Side-chain swaps in a minibinder against the ribonuclease P protein component

The starting design is a 91-residue minibinder: MELEELSLEEIKEILDLAANALEIIASQDSEETAKRASEIYKKIEKGYEEAKKEFLKFLKENDLEFEFFPEDGPYKYVFDPDKGEFYYEEQ

Its target is the ribonuclease P protein component from a Patescibacteria bacterium: MLKKANRINTTRELQKVYRGGKTLHTPALVVKFVAKLKTRIGFVISKKVSKQAVTRNRIKRVLREFMRVSIKKIQPGDYMIVVKPGADKYETFLIREQLEKSLKRSGLWQE

The predicted pose of the binder on its target:
């Protein structure tokens, strides 16, 4: 009898996660966080950020490394990080600094 | 490695993350893009294979690079719009 209710709960959980997640905005980034038991980290970058693949790869590499070393210090969950058009006008270390500050100000940093 | 050999659970994980990305991308673009993203999200409830196909097409059409990794796995999943499909990279 409750198998249909179990599917309804799954749909509600997806909607709850969607509504209950945190969205963080920085000059270069938008970050969507959704609480989960384990951490998954994703990146999205458009070629509109830079036509140069080396530039896009450098941004991704620096942010990826920062998130990787931060895993034990941040709240477990899904982090989707979208790089905004115009991000390439910042030095990459400033973009990393924006990400770090946003995580700390939002209460997602726990150590 | 190719998505068609992924387990149902792995496909679900990719599409759950895709929903978060679609929402962000849509908020930065037109209402038409937002409606397209919502349609893809709804297809997840009908079946992951069709949602996967539409998501891949969306990434390619918008020149979006997409990647994600779990906290403790040896690989990340990567999409390059020039290649048009997901593949694994060791990290």
């Amino acid at each position: 009898m409750l198998k249909k209710a179990n599917r309804i709960n799954t749909t509600r959980e997806l909607q709850k996660v969607y509504r209950g997640g945190k969205t963080l905005h920085t000059p270069a980034l938008v970050v969507k966080f959704v609480a989960k038991l384990k951490t998954r980290i994703g990146f999205v970058i458009s070629k509109k950020v830079s036509k140069q693949a080396v530039t896009r790869n450098r941004i991704k590499r620096v942010l990826r490394e920062f998130m990787r070393v931060s895993i034990k210090k941040i709240q477990p969950g899904d982090y989707m990080i979208v790089v905004k058009p115009g991000a390439d006008k910042y030095e990459t270390f400033l973009i990393r600094e924006q990400l770090e500050k946003s995580l700390k100000r939002s209460g997602l940093w726990q150590e | 490695m190719e998505l068609e050999e992924l387990s149902l659970e792995e496909i679900k994980e990719i599409l759950d993350l895709a929903a978060n990305a679609l929402e962000i991308i849509a908020s930065q673009d037109s209402e038409e893009t937002a409606k397209r993203a919502s349609e893809i999200y709804k297809k997840i409830e009908k079946g992951y294979e069709e949602a996967k196909k539409e998501f891949l097409k969306f990434l390619k059409e918008n020149d979006l690079e997409f990647e994600f990794f779990p906290e403790d796995g040896p690989y990340k999943y990567v999409f390059d719009p020039d290649k048009g499909e997901f593949y694994y990279e060791e990290q």

The binder's first helix lies across the target's sheet, over V30, K32, M80 and V82. Its first strand and the flanking loops make backbone hydrogen bonds along target T39 to K47, while binder E65 and E67 pair with R56, K60 and R64 on a basic target helix. All structures and effects on binding here come from a prediction model, not from experiments.

Each design is made from the template, the best design so far, and compared with it. Swaps carry forward only when the design ranks higher.

What does L17H do in the first helix?

Prediction: The design ranks worse. Leucine rests against target R40, D78 and M80, and with histidine the binder cannot be placed reliably. A polar ring probably suits the greasy surface of M80 less well.

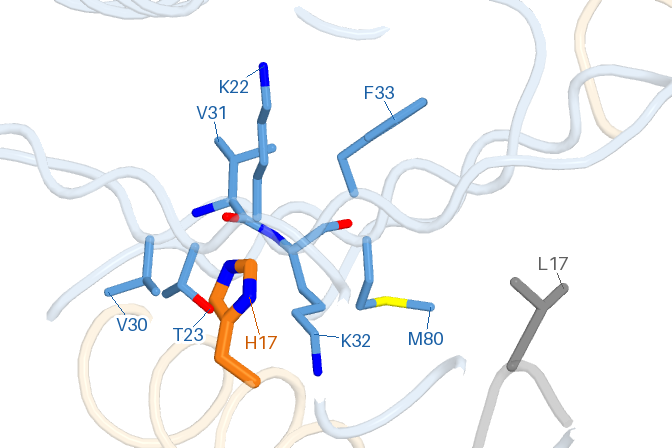
L17H laid onto the template's pose, with the old side chain gray, the new one orange, and target residues including V30, K32 and M80 blue. Dashes in these pictures mark polar contacts in a single prediction; the text follows the consensus of the predictions, so the two can differ.

How does F69E fare in the first strand?

Prediction: Computed binding goes down, and no dependable pose emerges. Phenylalanine lies against target I41, R64 and R68. Although glutamate complements the arginines in charge, this site seems to need a broad packing surface more.

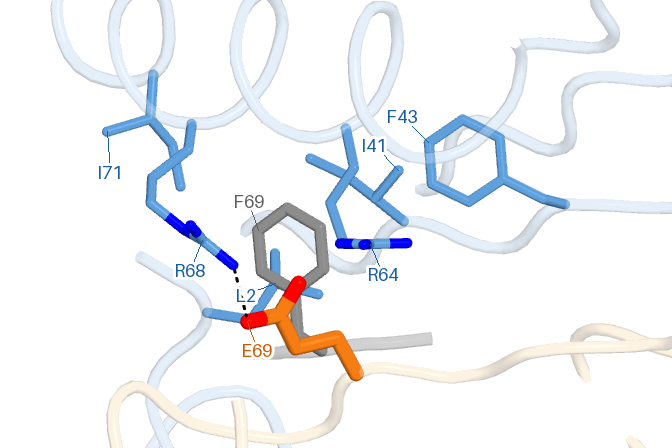
F69E among target I41, F43, R64 and R68.

What follows from I24P+F68R?

Prediction: The pair ranks lower, leaving the binder's position uncertain. Binder I24 nestles among target V30, K32, M80 and V82, whereas F68 only grazes target I41 and G42. Proline may disrupt both helix and packing, but the arginine could also contribute.

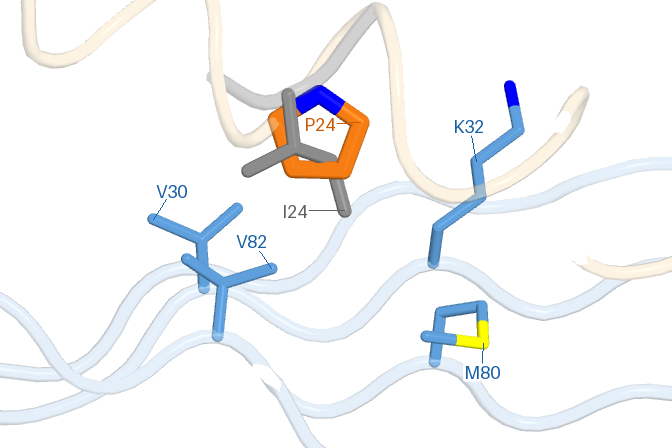
I24P beside target V30, K32, M80 and V82.

Where does E23M+K76D rank?

Prediction: Lower, with no settled pose. Methionine cannot keep the salt bridge from binder E23 to target K32. Aspartate should relieve the repulsion between binder K76 and target R64, but any such benefit does not rescue the pair.

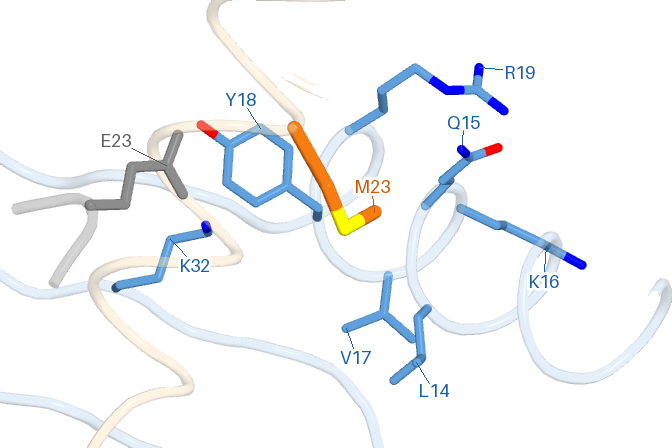
E23M laid onto the template's pose, near target Y18, R19 and K32.

What about E23Q+L64R?

Prediction: This is computed to be unfavorable, and the docking becomes unclear. Glutamine removes the charge facing target K32, while arginine puts a long, charged chain where leucine meets target V44 and S46. Either could be responsible.

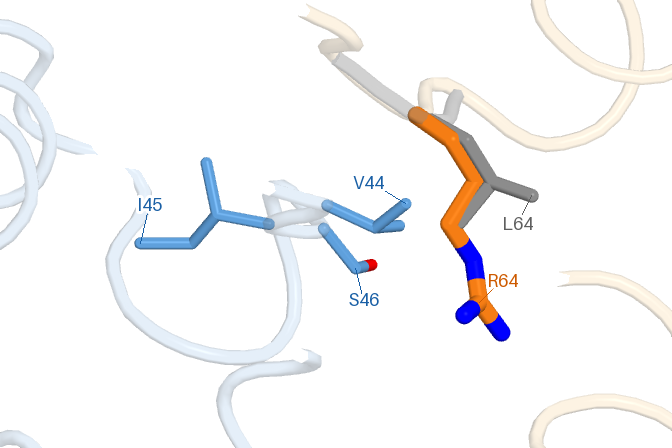
L64R next to target V44, I45 and S46.

How does Q91Y, at the binder's end, compare?

Prediction: It ranks about the same. Glutamine's hydrogen bond to target R68 disappears, and tyrosine finds no lasting partner. Elsewhere, binder D29 gains a salt bridge to target K48 as E23 loses its bridge to target K32, so the changes may cancel.

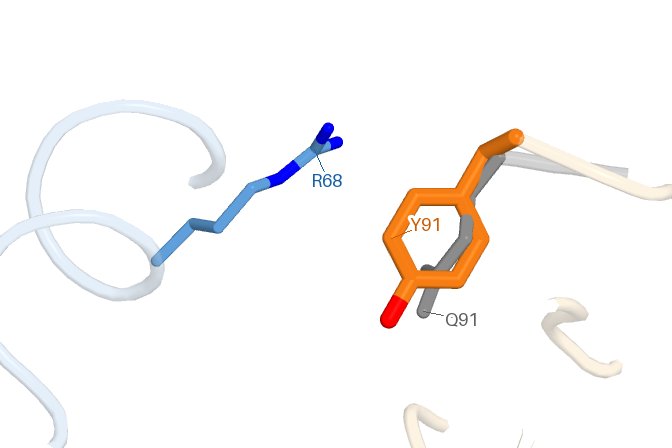
Q91Y with target R68.

What is the effect of L17G+I24A+E71Q?

Prediction: A predicted loss, without a trustworthy pose. The helix swaps strip away hydrophobic side chains around target M80, a plausible cause. E71Q also alters a loop residue touching target T39 and I71, and its share cannot be separated.

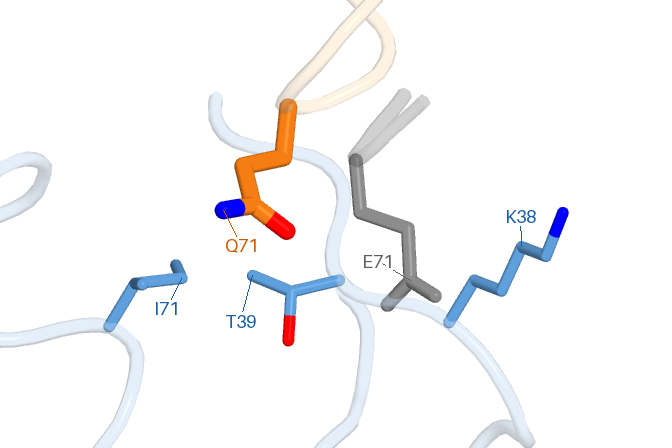
E71Q near target K38, T39 and I71.

What does A21I do in the first helix?

Prediction: Computed binding is essentially unchanged. Alanine touches target M80, and isoleucine reaches target V44 as well. There appears to be room for a larger side chain, but little reward for it.

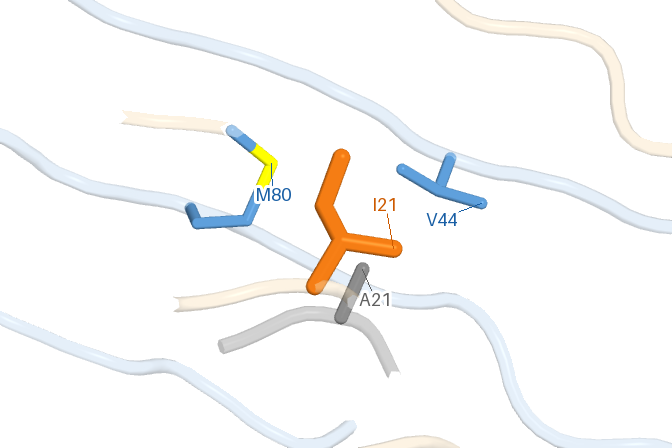
A21I beside target V44 and M80.

How does L64Q+F69Y fare?

Prediction: It ranks worse, and the binder has no clear placement. Both swaps add polarity to the first strand: an amide by target V44 and S46, and a hydroxyl on the ring by target I41, R64 and R68. This pair does not isolate either effect.

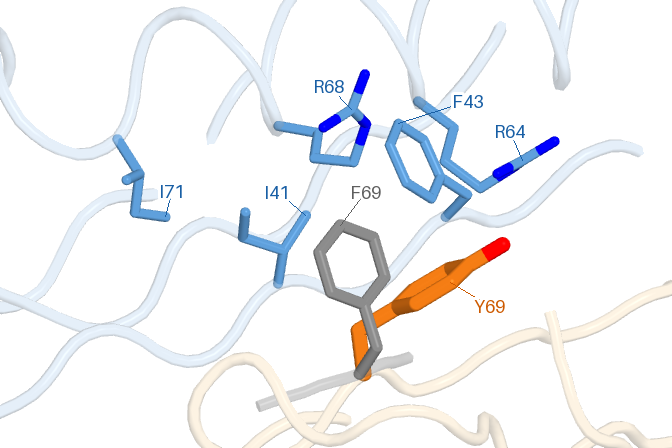
F69Y among target I41, F43, R64 and R68.

And L64Q alone?

Prediction: Computed binding goes down, again without a reliable pose. Glutamine is close to leucine in size, so the contact with target V44 probably needs nonpolar character. This swap suffices for a loss, leaving the effect of F69Y unknown.

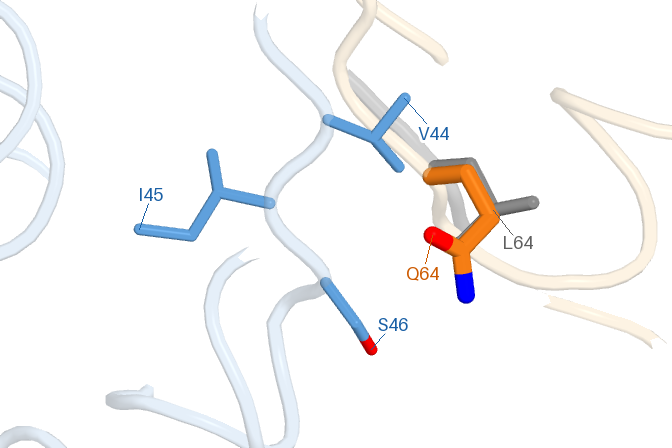
L64Q next to target V44, I45 and S46.

What happens with E67Q in the first strand?

Prediction: The design ranks lower and cannot be docked with confidence. Glutamate pairs its backbone with target F43 and forms a salt bridge with target R64. Glutamine has nearly the same shape, which points to the charge as what matters.

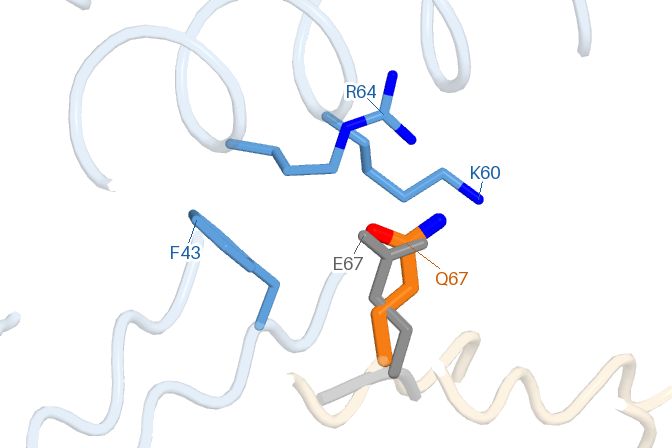
E67Q with target F43, K60 and R64.

Where does E13S+K42E+K76R rank?

Prediction: Higher, and it becomes the template. Serine hydrogen-bonds to target R40, which glutamate only brushed. Binder R76 now leans on target R64, despite like charges there and at target R68, while position 42 has no stable contact before or after. Binder D16 and D29 gain salt bridges to target R19 and K48, respectively. No single swap can be credited.

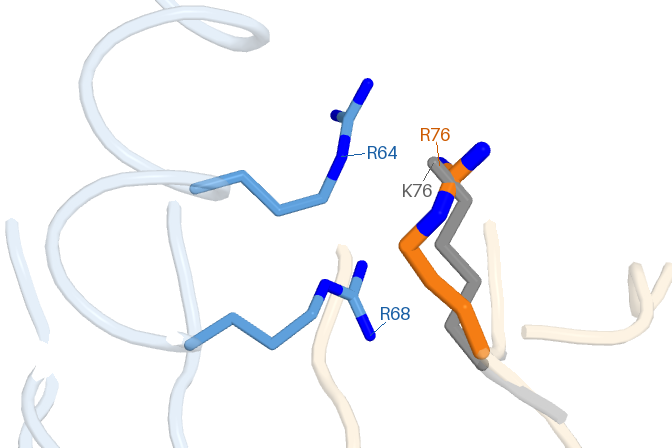
K76R near target R64 and R68, with the old binder laid onto the new pose.

What follows from A21I+E23D+F69L?

Prediction: A predicted loss, with a shifted pose. Isoleucine, neutral alone on the earlier template, again reaches target V44. The shorter aspartate loses the salt bridge to target K32 and the contacts with target Y18 and R19. Leucine keeps the backbone bond to target I41 but trades target R68 for F43. These last two swaps are the likelier causes.

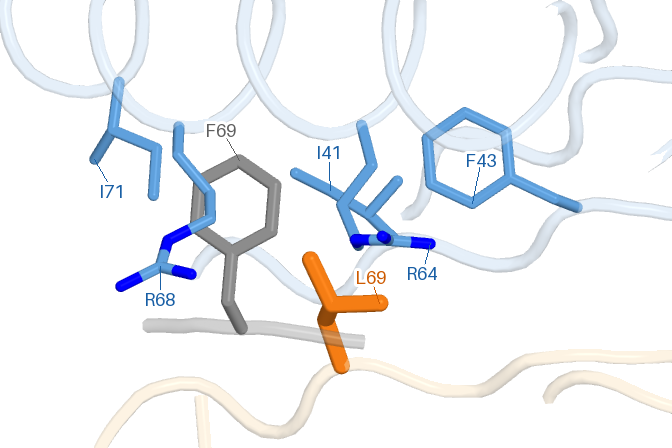
F69L among target I41, F43, R64 and R68.

What does K12Q do in the first helix?

Prediction: The design ranks far better and becomes the template. Lysine has no steady partner, and glutamine only skims target R40. Binder S13 gains packing against R40, while contacts with target V17, Y18 and R19 are lost. Removing a positive charge near a basic target may help, but the contacts do not explain so large a gain.

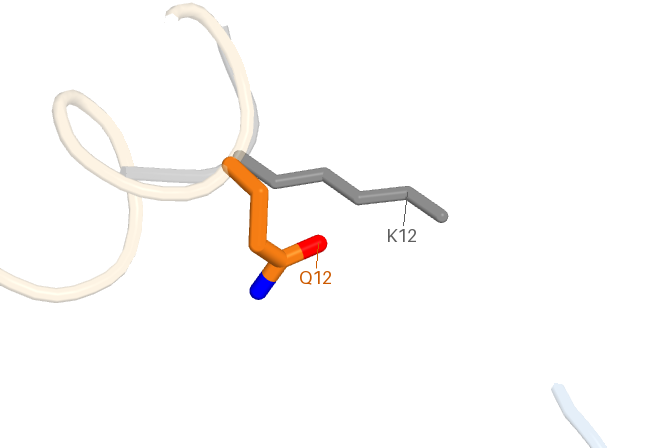
K12Q with the old binder laid onto the new pose and no target residue close enough to draw.

How does I11R+E71V compare?

Prediction: Computed binding goes up sharply, and both swaps join the template. Valine keeps the backbone pairing with target T39 and the packing on target T39 and I71, giving up K38 and a further hydrogen bond to T39 while reaching target I41. A nonpolar side chain plausibly suits these isoleucines. Binder R11 hardly reaches target L14, where I11 had no stable contact. The pose also shifts, bringing binder Y41 and E45 against target R19 and K16, so the credit cannot be assigned to either swap.

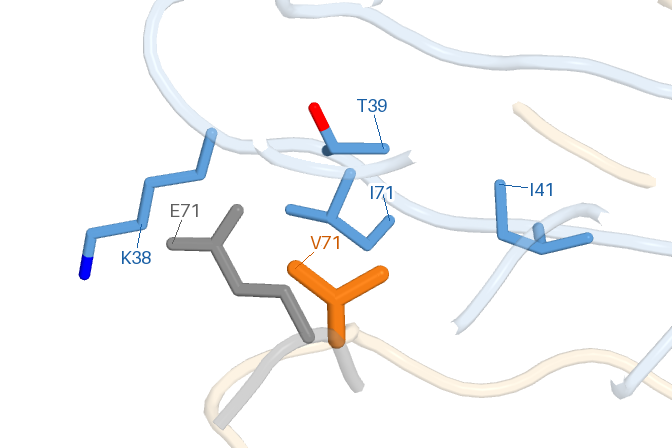
E71V near target K38, T39, I41 and I71.

What is the effect of A19F+F69I?

Prediction: The design ranks far lower. Binder position 19 moves from target V17 to Y18, and isoleucine, like leucine before it, trades target R68 for F43. The pose shifts, and the second helix loses its packing on target R19 and K16. Added bulk at 19, the missing ring at 69, or both may be responsible.

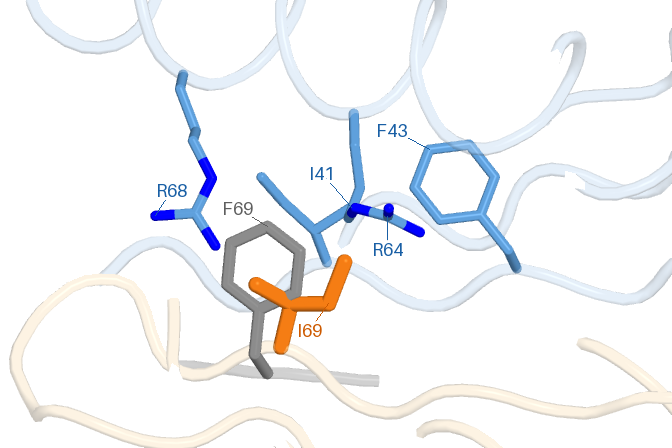
F69I among target I41, F43, R64 and R68.

The best design overall carries I11R+K12Q+E13S+K42E+E71V+K76R and ranks far better than the start: MELEELSLEERQSILDLAANALEIIASQDSEETAKRASEIYEKIEKGYEEAKKEFLKFLKENDLEFEFFPVDGPYRYVFDPDKGEFYYEEQ

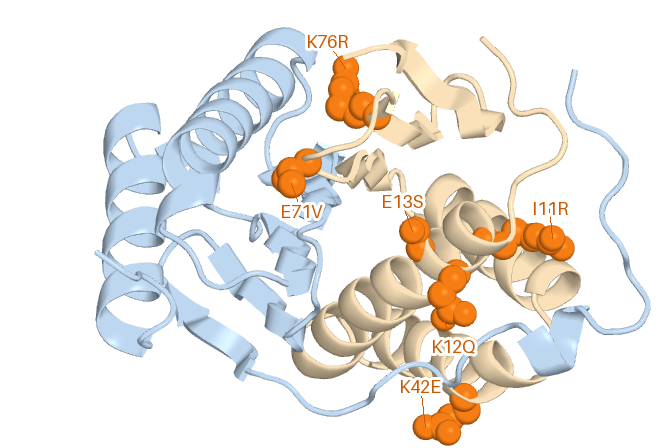
The final complex, with the target pale blue, the binder pale orange, and side chains that differ from the start as orange spheres.

Against this target, the predictions favor a binder strand paired along target T39 to K47, with nonpolar L64, acidic E67 and aromatic F69. On the binder's first helix, they favor hydrophobic L17 and I24 over the target's sheet and a glutamate at 23 that reaches target K32. Binder V71 appears to suit target I41 and I71, though the evidence at 23, 24 and 71 comes only from combined swaps.

Around this core, the predictions favor glutamine over lysine at binder position 12, and generally polar or acidic partners for the target's basic rim. In the final model, binder Q12 hydrogen-bonds to the backbone of target Q15, binder S13 and D16 engage target R40, and binder E42 and E45 pair with target R19. The changes to avoid are polar swaps at binder positions 17 and 64, glutamate at 69 and loss of the charge at 67, along with, less certainly, aliphatic replacements for F69, proline or alanine at 24, and bulk at 19.